# Minibinder variants against catabolic 3-dehydroquinase

Target, catabolic 3-dehydroquinase: MSTAPGARKILLINGPNLNLLGMREPHIYGNTTLAQVNETIVQQASTHNITVVPFQSNHEGGIVDFLHSHFVPQTNNTQPSSSSSTSKSTSTGDSPTIRPPPPRIAAIINPGAFTHTSVAIRDALLGTSIPFVEVHISNVHAREEFRHKSFFSDKATGIVVGLGVYGYEVALEFWRRQWDKEDSE

Starting binder: SENYDFAAALFRRYARRLLIARGLPVPADGDYPGLRIRAEPGRPGDREFVDYKMAFLGETKVIALYLD

Computed backbone of the complex, before any changes:
């Protein structure tokens, strides 16, 4: 009846300048560092068997490459592709029972300044089919205008704006809830 | 709705954090006087969504969810 679902994995991505979180302009961004955000999210996720892979870069291509390095091609059956270089088929024929299912990967992304410029990161998310929640710490502009100026908001599964670093926890809870619903069927 | 209940629970957790950060008493029963939560239709891009808004202690916050 039920098969074990794939492992739960979140890519926690922060764009330019977020390495200075908690060190600059605390009246806008608060006093929590990015290291503390990562620790909080990793710790909370672990209680729900969610693996978190934090990544921050000031480089657009770095984020693109990171997304590509986590790309899991879709499989439509339980058998491995014949393009493998292994010279031997398994004796169990129609069951890959030893191989775990591929992980279910989602993202939490705060693109920073790349929000308004990066077609490349947008295309990397869409091309890898990684669903994502877009997070912004500060709400310094109107929401309607924000949506028109973001390269991410029209494709995001959710958007969290202006809750400070708590927005990362909201995004984690969204993915936990989604996967708990899927697993309960 | 499940999305409303989800957003409301998260807003109540945030409201508690606001009370603590401001040195204000945290109600033992979890009833936050002055906390208002409402749902509004959001403007869709490629997806339908709902904006969940919190007003509390002079702050307004939004969580937008596109799947429900």
């Amino acid at each position: 009846m039920s098969t074990a679902p794939g492992a739960r994995k979140i890519l926690l991505i922060n764009g330019p300048n977020l390495n200075l979180l908690g060190m600059r302009e605390p009246h806008i961004y608060g006093n929590t560092t990015l290291a503390q955000v990562n620790e909080t999210i990793v710790q909370q996720a672990s209680t729900h068997n969610i693996t978190v892979v934090p990544f921050q870069s000031n480089h657009e291509g770095g984020i693109v490459d990171f997304l590509h390095s986590h790309f899991v091609p879709q499989t439509n059956n339980t058998q491995p592709s014949s393009s493998s270089s292994t010279s031997k088929s398994t004796s169990t024929g129609d069951s890959p029972t030893i191989r775990p299912p591929p992980p279910r990967i989602a993202a939490i992304i705060n693109p920073g300044a790349f929000t308004h410029t990066s077609v490349a990161i947008r295309d990397a998310l869409l091309g890898t089919s990684i669903p994502f929640v877009e997070v912004h710490i500060s709400n310094v502009h109107a929401r309607e205008e924000f949506r028109h100026k973001s390269f991410f908001s029209d494709k995001a599964t959710g958007i969290v704006v202006g809750l400070g670093v708590y927005g990362y926890e909201v995004a984690l809870e969204f993915w936990r809830r989604q996967w708990d619903k899927e697993d309960s069927e | 709705s499940e999305n409303y209940d989800f957003a409301a629970a998260l807003f109540r957790r945030y409201a508690r954090r606001l009370l603590i950060a401001r040195g204000l008493p945290v109600p033992a029963d979890g009833d936050y006087p002055g906390l208002r939560i409402r749902a509004e239709p959001g403007r869709p891009g490629d997806r339908e969504f709902v904006d969940y808004k919190m007003a509390f202690l002079g702050e307004t916050k939004v969580i937008a969810l596109y799947l429900d």

All structures and binding outcomes here are computed predictions, not measurements.

## 1. V62Y

Binder V62, in strand 3, only grazes target V160 and V161. If V62Y is made, predicted binding is comparable to the start. The tyrosine lies against target A142 and V161, and its backbone hydrogen-bonds to that of V161. These added contacts bring no clear benefit, so V62 stays.

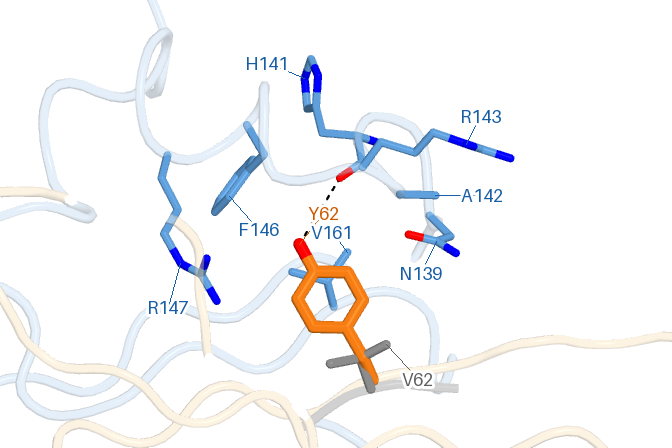
V62Y, with the old side chain gray, the new one orange and target residues, including A142 and V161, blue. Each close-up shows one of several predicted models, with close polar atoms joined by dashes; the discussion ignores those that don't recur across predictions.

## 2. Y14R

Binder Y14, in helix 1, rests against target L163 and Y166. In the Y14R variant, predicted recognition of the target is far poorer than in the best design so far. The binder cannot be placed reliably. A flexible, charged side chain probably substitutes poorly for a ring on this hydrophobic patch.

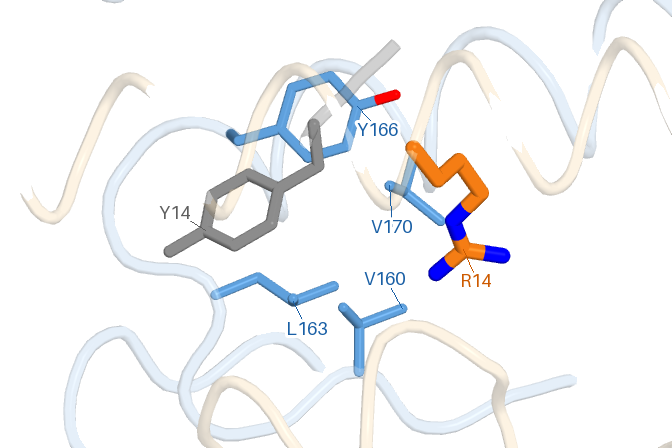
Y14R laid onto the earlier design's pose, with target L163, Y166 and V170.

## 3. K61A

Binder K61, in strand 3, touches target G162 and L163 and hydrogen-bonds to the G162 backbone. The prediction for K61A reads: probably a far better binder. Alanine still touches both residues without that hydrogen bond, and binder Y66 loses its backbone bond to target T157. A methyl group may fit this close approach better than a long, charged chain. K61A is carried forward.

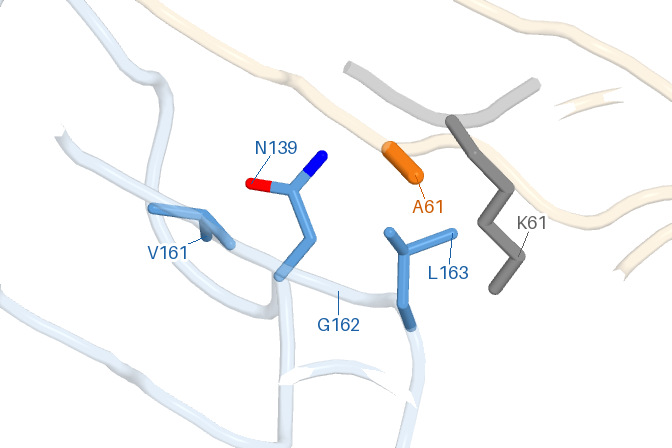
K61A beside target G162 and L163.

## 4. Y66F

Binder Y66, in strand 3, now only brushes target A156 and T157. For binding to the target, Y66F is predicted to be about neutral. Phenylalanine settles against target T157, and the hydroxyl appears to matter little in this design. Y66 stays.

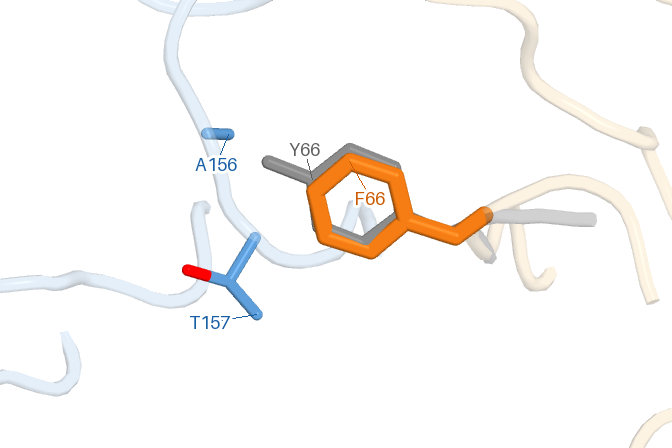
Y66F beside target A156 and T157.

## 5. G42D

Binder G42, in a loop, makes marginal contact with target R147. If G42D is made, binding is expected to be far poorer. Aspartate finds no stable partner and the binder shifts. Helix 1 trades contacts: binder R13 gains a salt bridge to target E173, while binder Y14 leaves target L163. The loop may need glycine's backbone freedom.

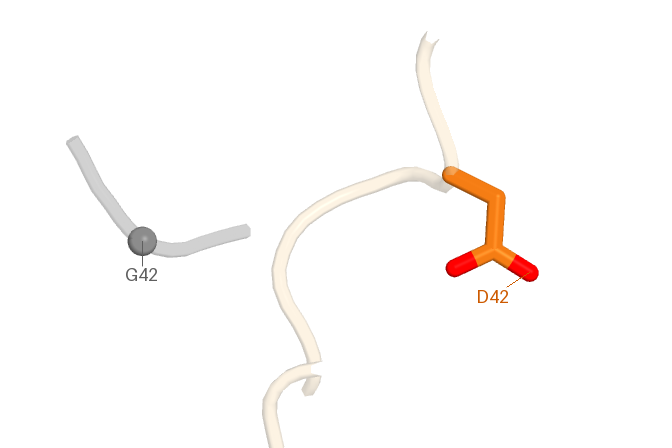
G42D, with the old binder laid onto the new pose and no target residue near enough to draw.

## 6. Y14K

Lysine replaces the binder ring that lies against target L163 and Y166. In the Y14K variant, modelled recognition is far poorer than in the best design so far. No dependable binding arrangement emerges. As with arginine, the likely cause is exchanging an aromatic surface for a charge.

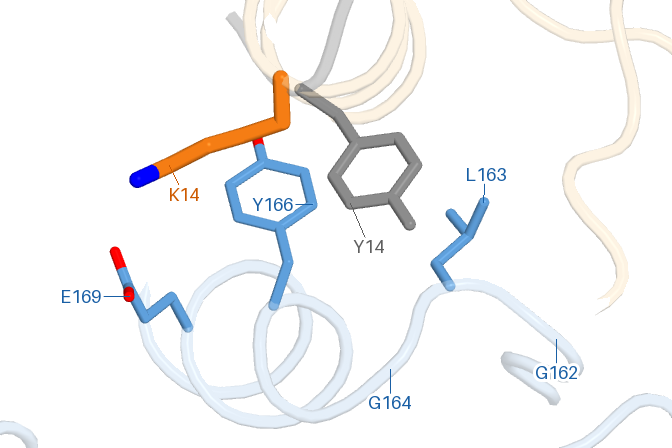
Y14K with target L163, Y166 and E169.

## 7. R47K

Binder loop residue R47 hydrogen-bonds to the backbone of target K155 and A156 and leans on K155. The prediction for R47K reads: probably a neutral change. Lysine holds no lasting target contact, which suggests that arginine's hydrogen bonds are dispensable. The edit is not kept.

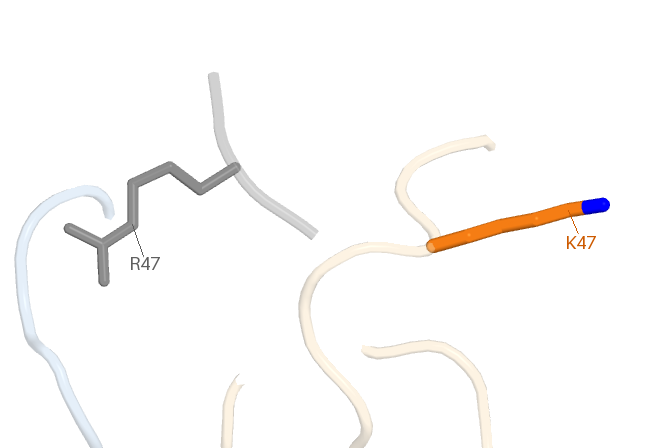
R47K, with the old binder laid onto the new pose and no target residue in drawing range.

## 8. R47H

Histidine replaces the same binder arginine, which reaches target K155 and A156. For binding to the target, R47H is predicted to be strongly detrimental. Histidine makes no persistent contact, and the binder moves. Lysine also loses these contacts, so their loss alone does not explain the result. A long, positive side chain may be what matters.

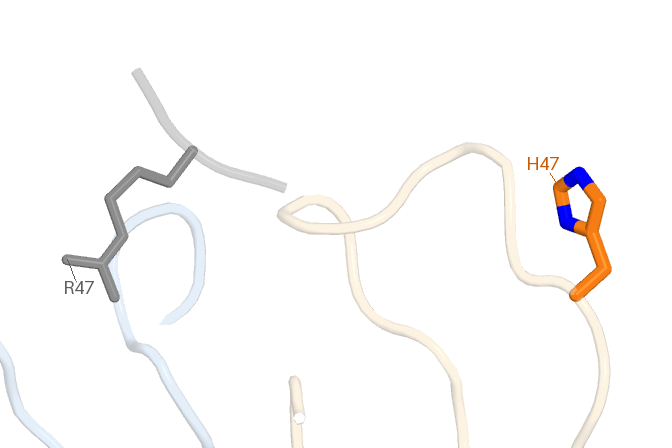
R47H, with the old binder overlaid on the new pose and no target residue near enough to draw.

## 9. R43G

Binder R43, in the loop, lightly touches target R147. If R43G is made, binding is expected to be far poorer. Glycine has no stable contact and the binder repositions. Binder E2 switches its salt bridge from target K181 to R177, and binder Y14 loses target L163. The old contact seems too slight to explain this, but glycine may loosen the loop.

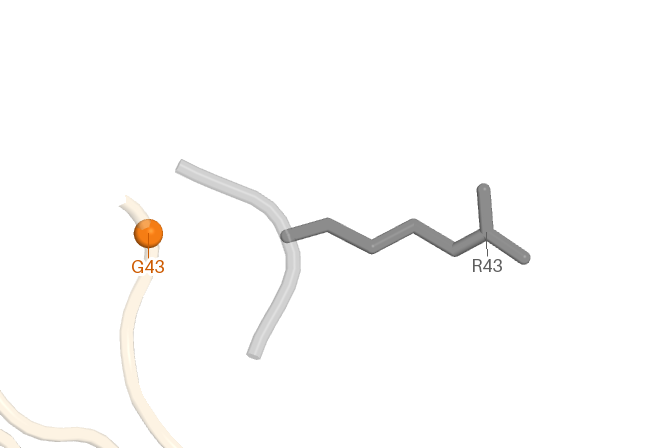
R43G, with the old binder overlaid on the new pose and no target residue in drawing range.

## 10. A64R

Binder A64, in strand 3, touches target I159 and pairs with it backbone to backbone. In the A64R variant, predicted recognition is improved over the best design so far. Arginine keeps both interactions, while binder Y66 gains a hydrogen bond to the target S153 backbone and packing against target A156 and G158. The benefit may be indirect, through better seating of the strand's end. A64R is carried forward with K61A.

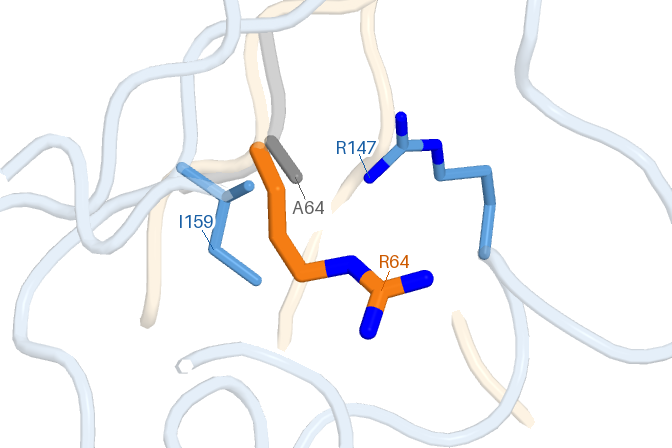
A64R beside target R147 and I159.

## 11. L10Y

Binder L10, in helix 1, sits against target V170 and E173, and its backbone hydrogen-bonds to target Y166. The prediction for L10Y reads: probably a worse binder. Tyrosine touches all three residues but loses the hydrogen bond, and binder E2 loses its backbone bond to target R177. The larger ring may nudge the helix out of place.

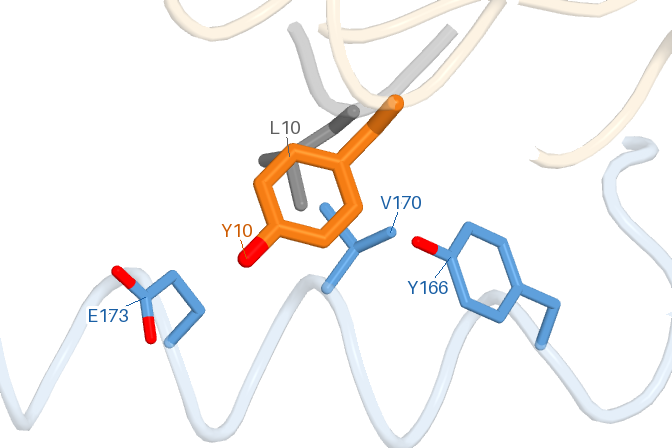
L10Y among target Y166, V170 and E173.

## 12. N3W

Binder N3, early in helix 1, hydrogen-bonds to target R177. For binding to the target, N3W is computed to be about neutral. Tryptophan spreads over target F174, R177 and Q178, and binder E2 swaps its backbone bond to R177 for a salt bridge. New contacts may simply offset lost hydrogen bonds. N3 stays.

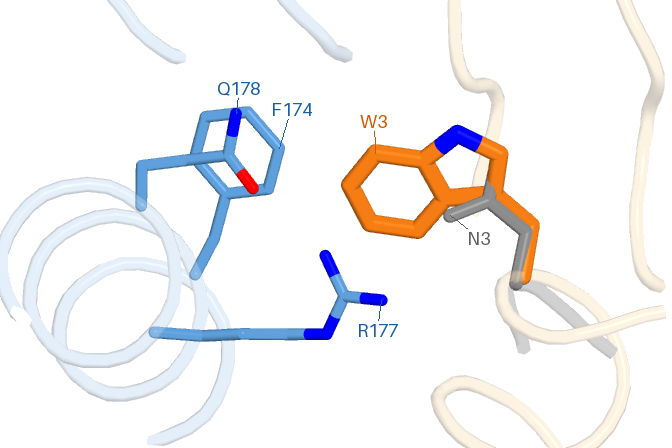
N3W beside target F174, R177 and Q178.

## 13. A61M

Binder A61 sits against target G162 and L163. If A61M is made, binding is expected to be far poorer. Methionine reaches the same residues, so the contacts alone give no explanation. Since it is uncharged, size rather than charge alone may also be lysine's drawback here.

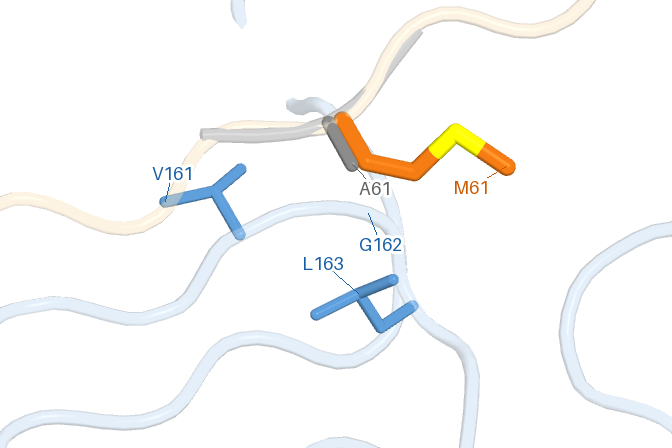
A61M beside target V161, G162 and L163.

## 14. Y14I

Isoleucine replaces binder Y14 over target L163 and Y166. In the Y14I variant, predicted recognition is far poorer than in the best design so far. Both contacts remain, but the binder L10 backbone loses its hydrogen bond to target Y166. Hydrophobicity alone seems insufficient, and a flat ring may be needed to hold that target tyrosine in position.

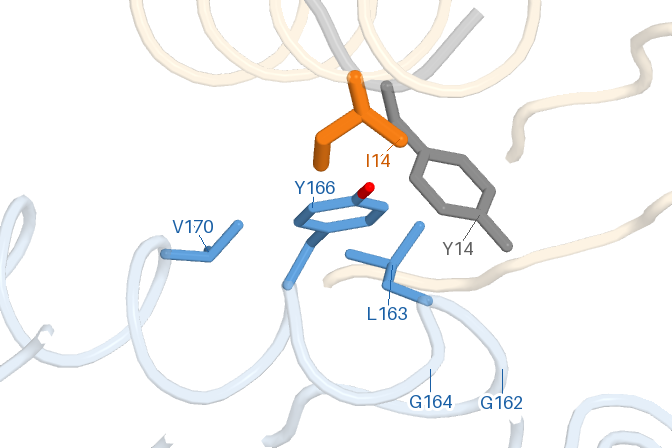
Y14I with target L163, Y166 and V170.

## 15. Y14F

This edit removes only the hydroxyl from binder Y14, next to target L163 and Y166. The prediction for Y14F reads: probably a neutral change. Phenylalanine preserves both contacts. Set beside arginine, lysine and isoleucine, this points to the aromatic ring as the useful feature. Y14 stays.

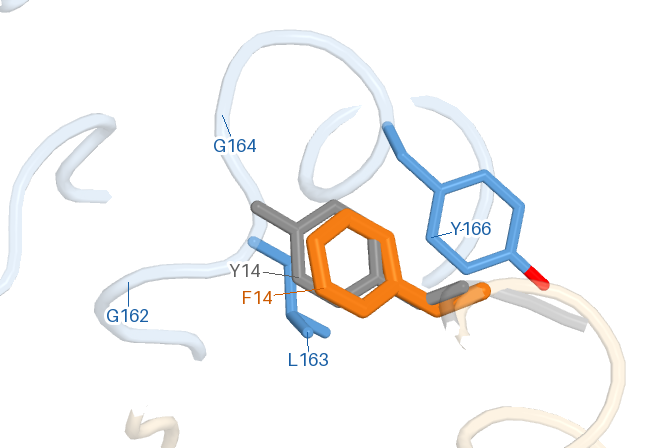
Y14F beside target L163 and Y166.

## 16. A61I

A branched side chain replaces binder A61 against target G162 and L163. For binding to the target, A61I is predicted to be strongly detrimental. Isoleucine keeps those contacts, but binder F11 leaves target L163 and binder T60 loses a hydrogen bond to target N139. Bulk here probably pushes neighbouring contacts apart, consistent with alanine also outranking lysine and methionine.

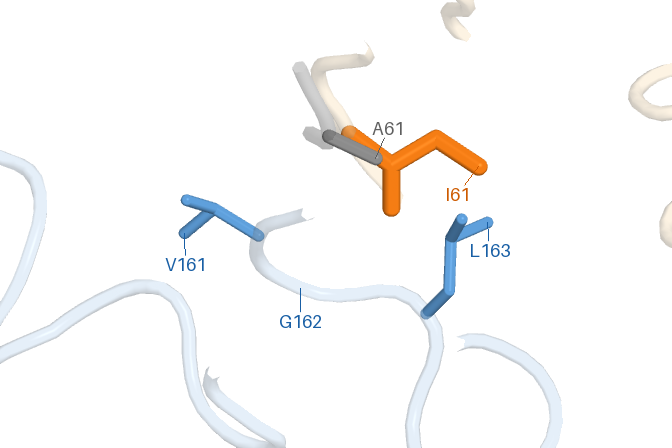
A61I beside target V161, G162 and L163.

## 17. E2L

Binder E2, at the start of helix 1, hydrogen-bonds through its backbone to target R177. If E2L is made, binding is expected to be comparable. Leucine only skims R177, suggesting that this peripheral position contributes little. E2 stays.

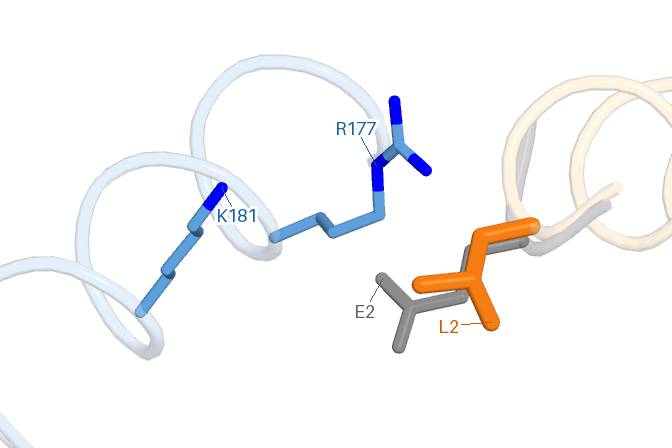
E2L with target R177 and K181.

## 18. R64Y

Binder R64 lies against target I159 and shares a backbone hydrogen bond with it. In the R64Y variant, predicted recognition is far poorer than in the best design so far. The binder's placement is too uncertain for contacts to explain why. A rigid ring may disturb strand pairing where small alanine and flexible arginine both fit.

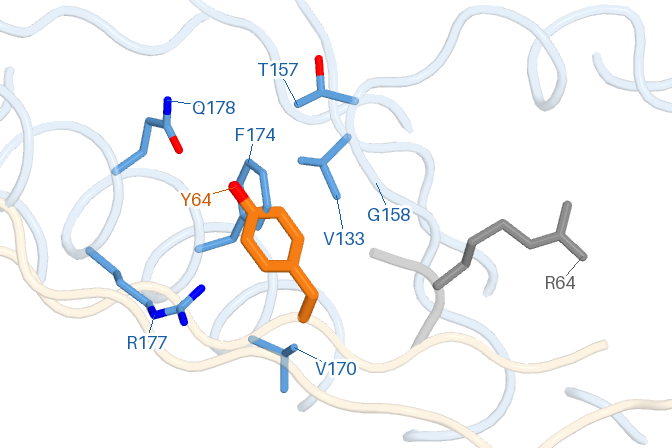
R64Y laid onto the earlier design's pose, with target T157, G158 and F174.

## The best design and what the target wants

The best design overall carries K61A and A64R and is predicted to bind far better than the start.

Final binder: SENYDFAAALFRRYARRLLIARGLPVPADGDYPGLRIRAEPGRPGDREFVDYKMAFLGETAVIRLYLD

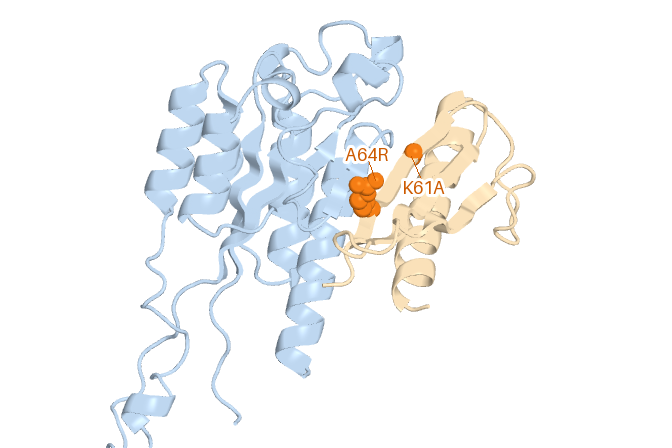
The final complex, with the target pale blue, the binder pale orange and the side chains changed by K61A and A64R as orange spheres.

The predictions favor a binder that pairs a strand with the target's strand and lays a helix along the target's helix. In strand 3, binder V62 and R64 make backbone hydrogen bonds to target V161 and I159, while hydrophobic binder I63 and L65 cover target L163, V170 and F174. Binder position 61 favors a small side chain, with alanine well ahead of lysine, methionine and isoleucine. Position 64 favors arginine over alanine and disfavors tyrosine.

In helix 1, the predictions favor an aromatic ring, tyrosine or phenylalanine, at binder position 14 against target L163 and Y166, and leucine over tyrosine at position 10. Binder F6 adds packing and binder R17 a salt bridge to target E169, though neither is varied. In the binder loop, the favored residues are glycine at 42, arginine at 43, and arginine or lysine at 47.

The edits tried at binder positions 2, 3, 62 and 66 make little predicted difference, even when they add contacts. The predictions argue against bulk at 61, losing the ring at 14, and assuming that a loop residue is free to change because it hardly meets the target.